Substitutions in a minibinder against a Leifsonia head-tail adaptor protein

The starting design is a 76-residue minibinder directed at a head-tail adaptor protein from an unclassified Leifsonia; the target sequence may represent just one domain. None of these binders has been made or assayed, so every structure and binding effect is a computed prediction.

Target: MDATWLRSPEEPTWDRGGQTVYRVRLWARPPEPYTGWNLDDWEVTATAVTEVIAWAEQEAARLRGGRCEVFVQATDHGTLRDGTLAEQVHHIRVYGEPADTAATETVLTFRTE

Starting design: GDYDPEVVARRVLREDLEEGEALWFQDPDNPNIFFDVDVYDRTDDEIFVESEVFRRSPEGRLILIPVLRLIIRLVQ

Predicted structure:
């Protein structure tokens, strides 16, 4: 970790108010005979990420083999390929790890015209 | 398997997804299968796709099954 003291910090130009939207994924081991991970997906609004993390950990602790991920939702505006303006939503993971799972790898070939 | 990966490939091609674009959709042939598709790289000839795949249990819960890693290769 590197930290830099800002002797004369610049006032931020973007202010989204006091509330931030988070996405929380809660993972649990399903009961037999199923394998894999159950997903409970939450949208959470809060003033502090530490509050969201504490809640997510508390909820995960109640689940069989529970795990959590916390994402910050960031909104941007962009132009789609057809030229229309659209709101784009991004999720940036700030806590936790994705559930471990296997992968199936495949290559499919299509002809272009 | 639980689904045909071609369903994902055809949807990616139909929507003409670019790098960094994502899509959530229900498998039209397997109503309890859902895809959370992410195009993480795209070249002139190949589209690189990763999709979390979920199966809905009889109780209505989504269960993550093996992730699909898919290369869509485009040829003349």
């Amino acid at each position: 970790m590197d930290a830099t003291w800002l002797r004369s910090p610049e006032e931020p130009t973007w202010d989204r108010g006091g509330q931030t939207v988070y996405r929380v994924r809660l993972w649990a081991r399903p009961p037999e005979p199923y394998t894999g991970w159950n997903l409970d997906d939450w949208e959470v609004t809060a003033t502090a990420v530490t509050e969201v993390i504490a809640w997510a950990e508390q909820e995960a602790a109640r689940l069989r083999g529970g795990r959590c991920e916390v994402f910050v939702q960031a909104t941007d505006h962009g132009t789609l390929r057809d030229g229309t303006l659209a709101e784009q939503v991004h999720h940036i993971r700030v806590y936790g790890e994705p559930a471990d799972t296997a992968a199936t790898e495949t290559v499919l070939t299509f002809r272009t015209e | 398997g639980d689904y045909d990966p071609e369903v994902v490939a055809r949807r990616v091609l139909r929507e003409d997804l670019e790098e960094g674009e994502a899509l959530w959709f229900q498998d039209p042939d397997n109503p309890n299968i859902f895809f959370d598709v992410d195009v993480y790289d795209r070249t002139d000839d190949e589209i690189f796709v990763e999709s979390e795949v979920f199966r809905r249990s009889p109780e209505g819960r989504l269960i993550l099954i093996p992730v699909l890693r898919l290369i869509i290769r485009l040829v003349q």

The binder's fourth strand pairs with the target's C-terminal stretch, A102 to T112, through backbone hydrogen bonds from V67, R69, I71, R73 and V75. Earlier in that strand, L62 and L64 bond to the backbone of target L39 and W37. Binder F54 and L64 rest against target W27, while the binder's helix and I72 gather around target F110. Salt bridges join binder D36 and E52 to target R25, and binder E18 to target R81. Each variant is compared with the working design, the best one up to that point.

1. E18R+E21L+L64Y+L68F is predicted to be damaging. No reliable bound arrangement emerges, so the new contacts are unknown. Reversing the charge at E18 could repel target R81, and tyrosine may crowd the space L64 fills beside target W27 and T101, but neither effect is isolated. The starting design remains the working design.

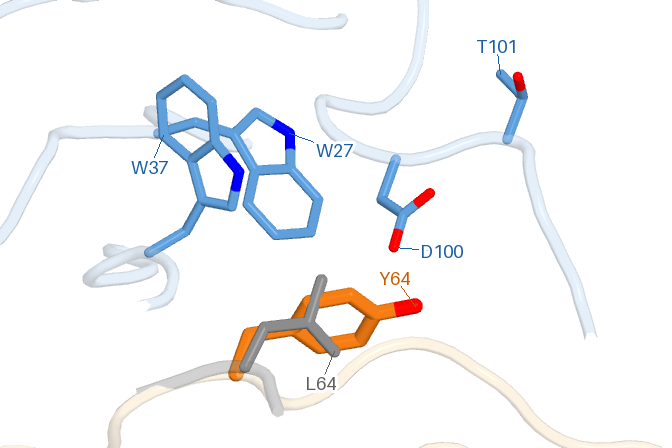
L64Y near target W27, W37, D100 and T101, with the old side chain gray, the new one orange and target residues blue. Only one of the repeated predictions is pictured each time, with dashes for its possible hydrogen bonds; a bond that most other predictions lack is treated as absent in the text.

2. P58Y is expected to reduce affinity and is dropped. The proline only grazes target Y34, and the variant cannot be placed on the target with confidence. Proline restricts the backbone, so it may help shape this binder loop, although the contacts cannot confirm that.

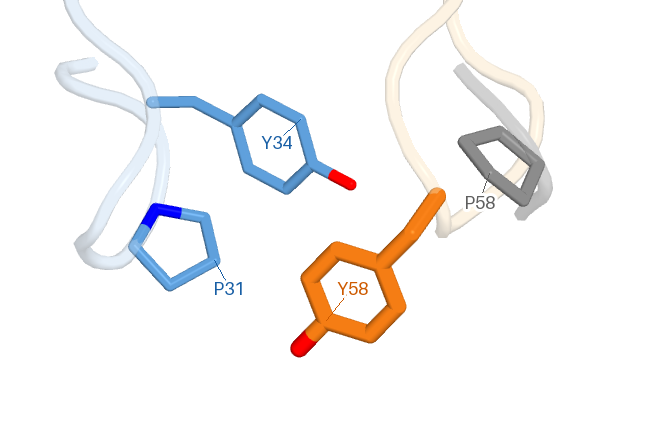
P58Y beside target P31 and Y34.

3. V67I+Q76N is predicted to be advantageous. I67 keeps valine's backbone bonds and its packing on target A103, as suits another β-branched residue in a strand. Where Q76 merely brushed the target, N76 hydrogen-bonds to target T112 and forms a backbone bond with R111. Binder P66 loses touch with target A103. Better anchoring of the strand's end may explain the gain, though either substitution could contribute. Both enter the working design.

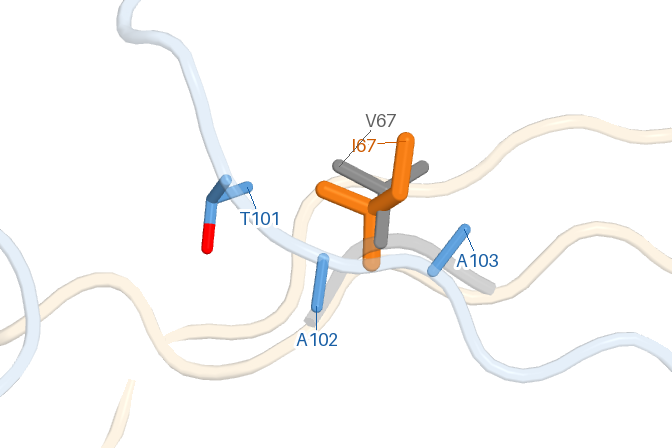
V67I with target T101, A102 and A103.

4. P66H is expected to enhance affinity and is carried forward. Proline packed only against target A102; histidine lies along A102, A103 and T104 and hydrogen-bonds to T104. Its longer reach and polar ring probably suit these small target residues, and proline is generally awkward in a strand. Binder I63 and I67 gain packing on target W37 and T101, respectively, while a few contacts lapse, including the bond from binder N76 to target R111.

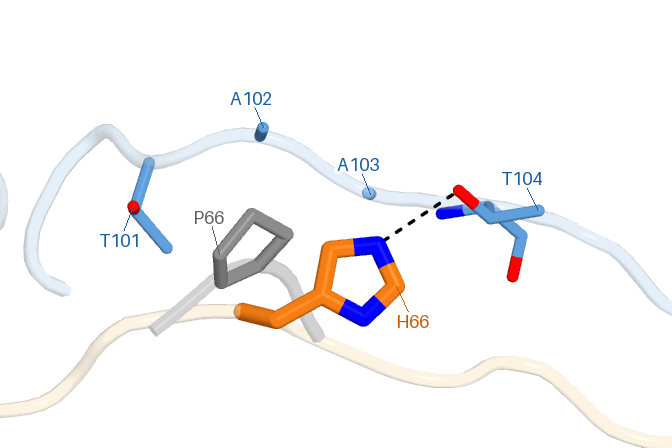
P66H alongside target T101 to T104.

5. The combination D29N+D38R+S57T+L62H is predicted to be advantageous. T57, with its extra methyl group, packs against target Y34, which serine did not steadily reach. H62 preserves the backbone bond to target L39, and positions 29 and 38 make no lasting target contact before or after. Binder E18 also gains packing on target L80. The Y34 contact is a plausible contributor, but credit belongs to the set, which joins the working design.

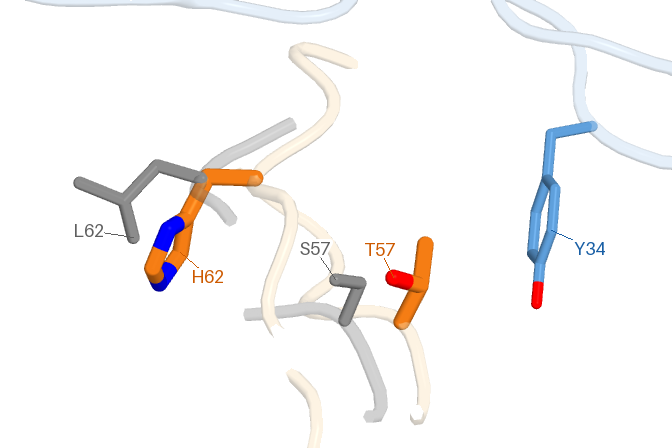
L62H and S57T, shown with target Y34.

6. D36N+R73E is predicted to be tolerated, leaving affinity about level. N36 gives up the salt bridge to target R25. E73 retains the backbone pairing, adds packing on target V107 and hydrogen-bonds to target T109. Either a gain offsets a loss or neither matters much. The working design is unchanged.

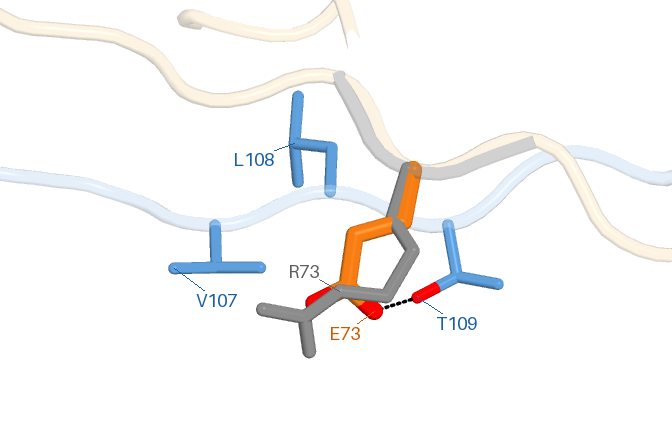
R73E facing target V107, L108 and T109.

7. L64A is expected to reduce affinity sharply and is rejected. Alanine keeps the backbone bond to target W37 and still touches W27, but no longer reaches T101. Binder F54 also loses target W27, and binder D36 loses its bridge to target R25. Leucine's bulk apparently fills a hydrophobic space and steadies the contacts around it.

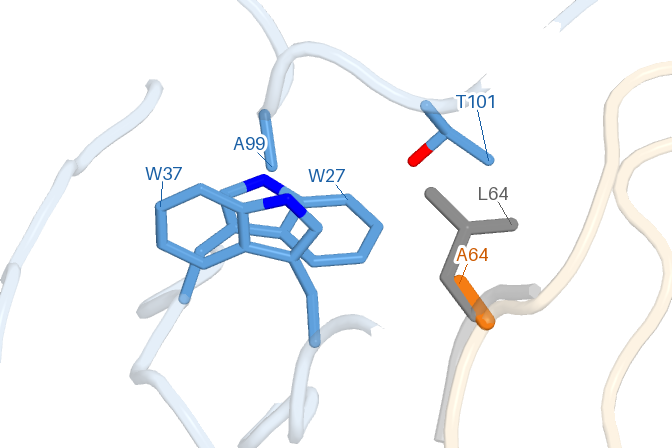
L64A among target W27, W37, A99 and T101.

8. E52R is predicted to be severely damaging. A salt bridge to target R25 gives way to neighbouring positive charges, and the bridge from binder D36 to that arginine disappears as well. Repulsion together with the lost attraction is the likely cause. The working design keeps E52.

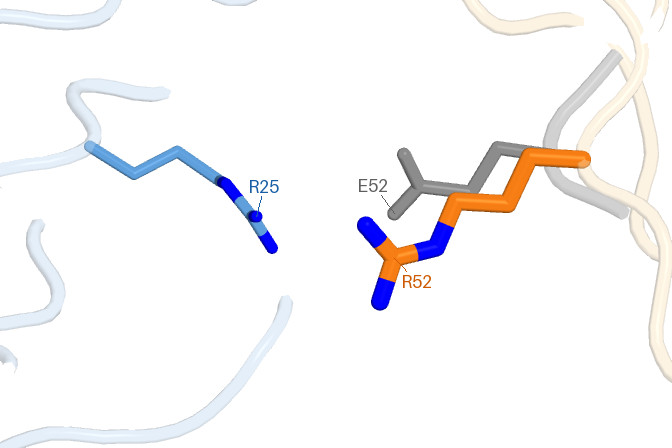
E52R next to target R25.

9. A9I+R10I+L17V+R73I is expected to reduce affinity and is set aside. Binder positions 6, 9 and 10 all lose target F110, with I10 touching L108 instead, although binder L74 picks up F110. V17 loses a faint contact with target R81, and I73 packs on target V107 in place of T109. β-Branched residues are poorly suited to helices and may disturb the fit around F110, but their share of the loss is unknown.

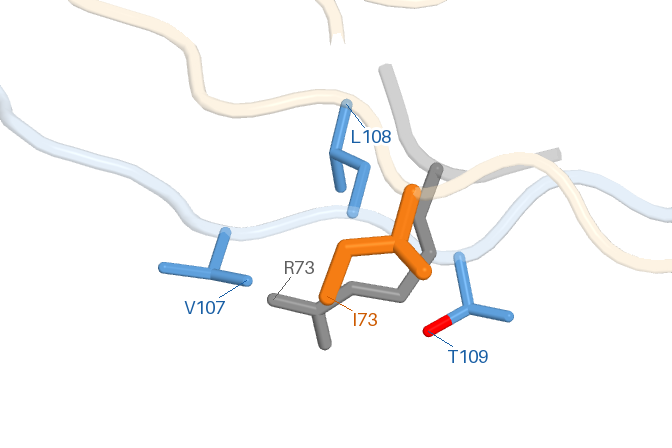
R73I opposite target V107, L108 and T109.

10. With D16H+I65F, predicted affinity is essentially unchanged. D16, which forms a salt bridge with target R81 in the working design, becomes a histidine with no stable contact. F65 only skims target T35, T101 and A102, so its ring adds little packing. The D16 bridge appears dispensable in this setting. Neither substitution is kept.

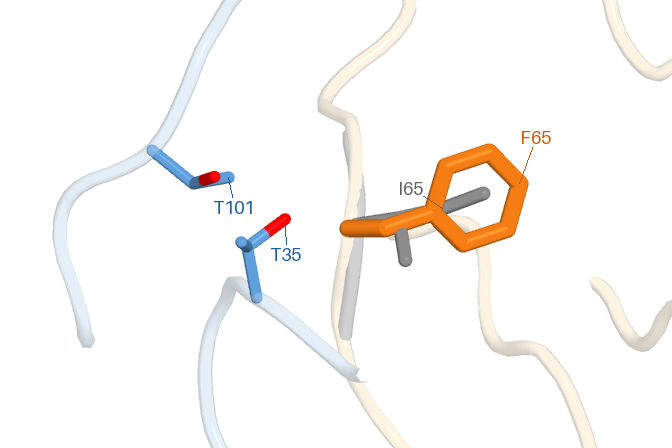
I65F near target T35 and T101.

11. F54M+I71L is predicted to be damaging and is discarded. Methionine still meets target L39 but loses W27, whereas L71 reproduces isoleucine's backbone bonds and packing on target V107. The missing aromatic contact is the most visible explanation, though leucine's weaker preference for strands could also count.

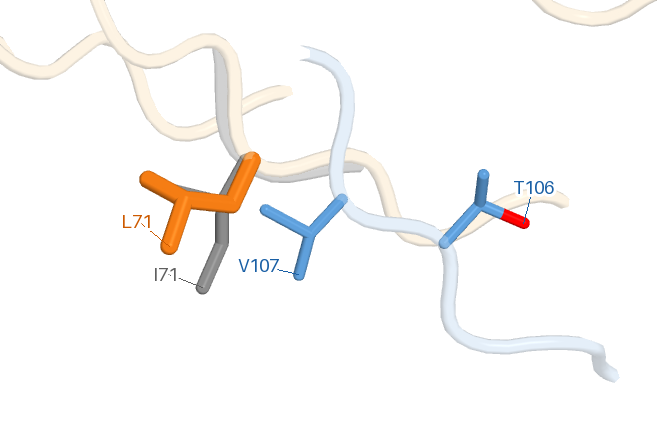
L71 replacing isoleucine (I71L) beside target T106 and V107.

12. For L13A+E19R, the expectation is reduced affinity. Alanine falls short of target F110, and binder I72 loses that ring too. Position 19 just grazes target Q88 with either charge. A depleted hydrophobic cluster around F110 is therefore the likelier cause, and the working design stays as it is.

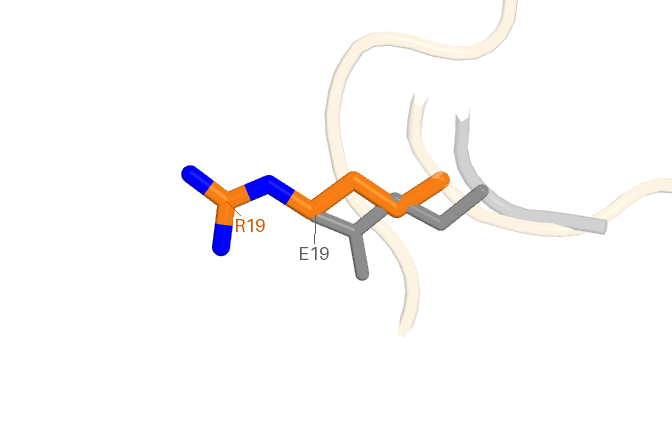
E19R, with no target residue close enough to be drawn.

13. I65V+L74M is predicted to be tolerated. Valine remains at the fringe of target T35 and T101. Flexible M74 keeps target T112 and also reaches F110, while binder E18 loses target L80. The added contact brings no evident net benefit, and the pair is not adopted.

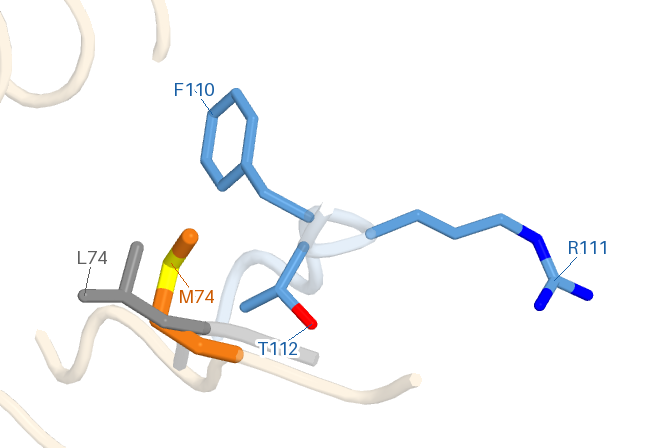
L74M with target F110, R111 and T112.

14. E52Q+H66N is expected to reduce affinity. Q52 hydrogen-bonds to target R25 but cannot form a salt bridge. N66 bonds to target T104 and the A102 backbone, yet lacks histidine's packing along this stretch. Each keeps a polar contact while surrendering charge or surface, so either could account for the loss. E52 and H66 stay.

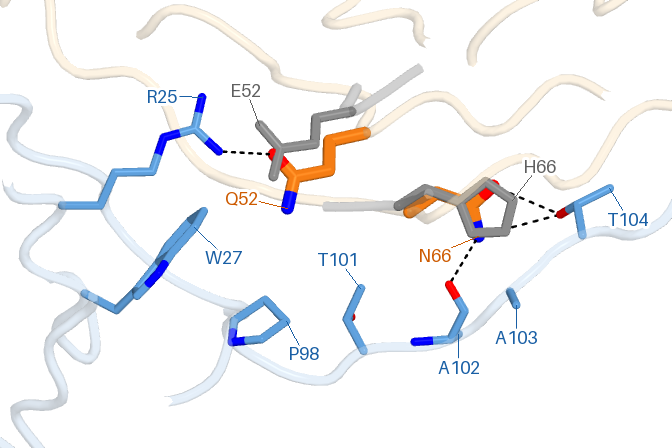
H66N and E52Q with nearby target residues, including R25, W27, A102 and T104.

15. D16R+I65F+R69Y+I71Q is predicted to be damaging and is not retained. R16 loses the bridge to target R81, binder E18 loses packing there, and the bridge from binder D36 to target R25 breaks. F65 stays peripheral. Y69 adds packing on target A103, and both Y69 and Q71 preserve the strand pairing. A positive charge near R81 or a polar amide against hydrophobic target V107 might be responsible, but these cannot be separated.

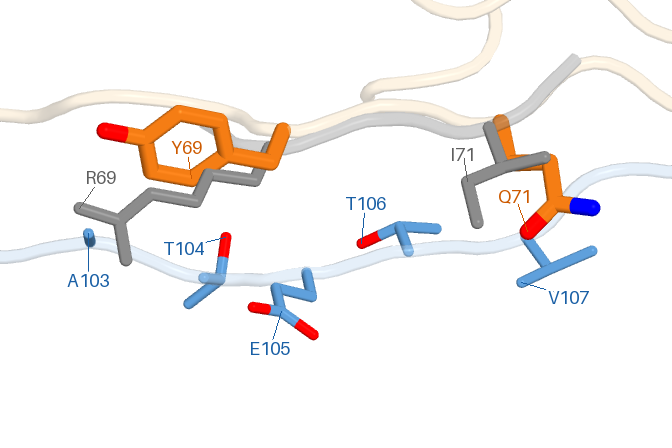
R69Y and I71Q along target A103 to V107.

16. R69M+L70K is expected to reduce affinity greatly and is dropped. M69 keeps the backbone bonds and packing on target E105, though it removes a positive charge beside that glutamate. K70 exchanges packing on target T106 for a hydrogen bond and still touches L108. Partly burying a lysine where leucine sat could be costly, but the modest contact changes do not explain so large a loss.

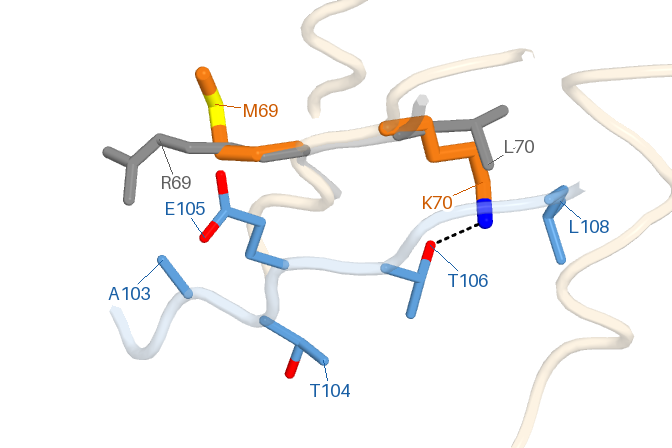
R69M and L70K with target T104, E105, T106 and L108.

The best design overall is variant 5, which carries D29N+D38R+S57T+L62H+P66H+V67I+Q76N. Its interface is modelled with confidence, and it is predicted to bind far better than the starting design.

Final design: GDYDPEVVARRVLREDLEEGEALWFQDPNNPNIFFDVRVYDRTDDEIFVESEVFRRTPEGRHILIHILRLIIRLVN

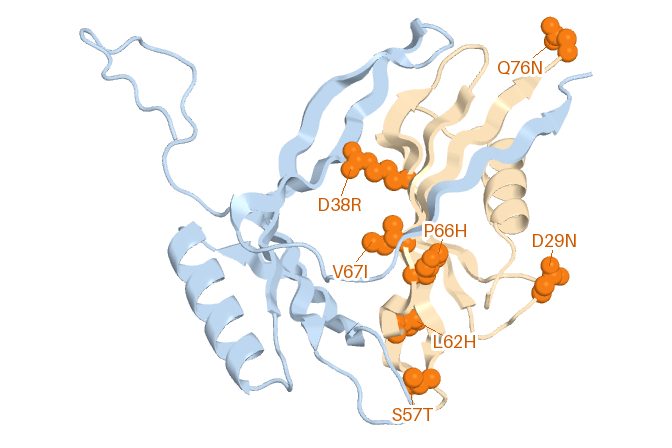
The whole final complex, with the target pale blue, the binder pale orange and side chains that differ from the start as orange spheres.

The predictions favor a binder strand paired along target A102 to T112 and supported by well-fitted side chains. The clearest preferences, from single substitutions, are leucine at binder position 64 against target W27 and T101, glutamate at 52 against target R25, histidine at 66 along target A102 to T104, and proline in the loop at 58.

Combined substitutions suggest, less firmly, an aromatic residue at 54 for target W27, alanine at 9 and leucine at 13 around target F110, arginine at 69, and hydrophobic residues at 70 and 71. They also support keeping T57, I67 and N76. Binder positions 65, 73 and 74 appear more permissive. The predictions argue against positive charge facing target R25 and perhaps R81, against shrinking the side chains that cover W27 and F110, and against assuming that intact backbone pairing is enough.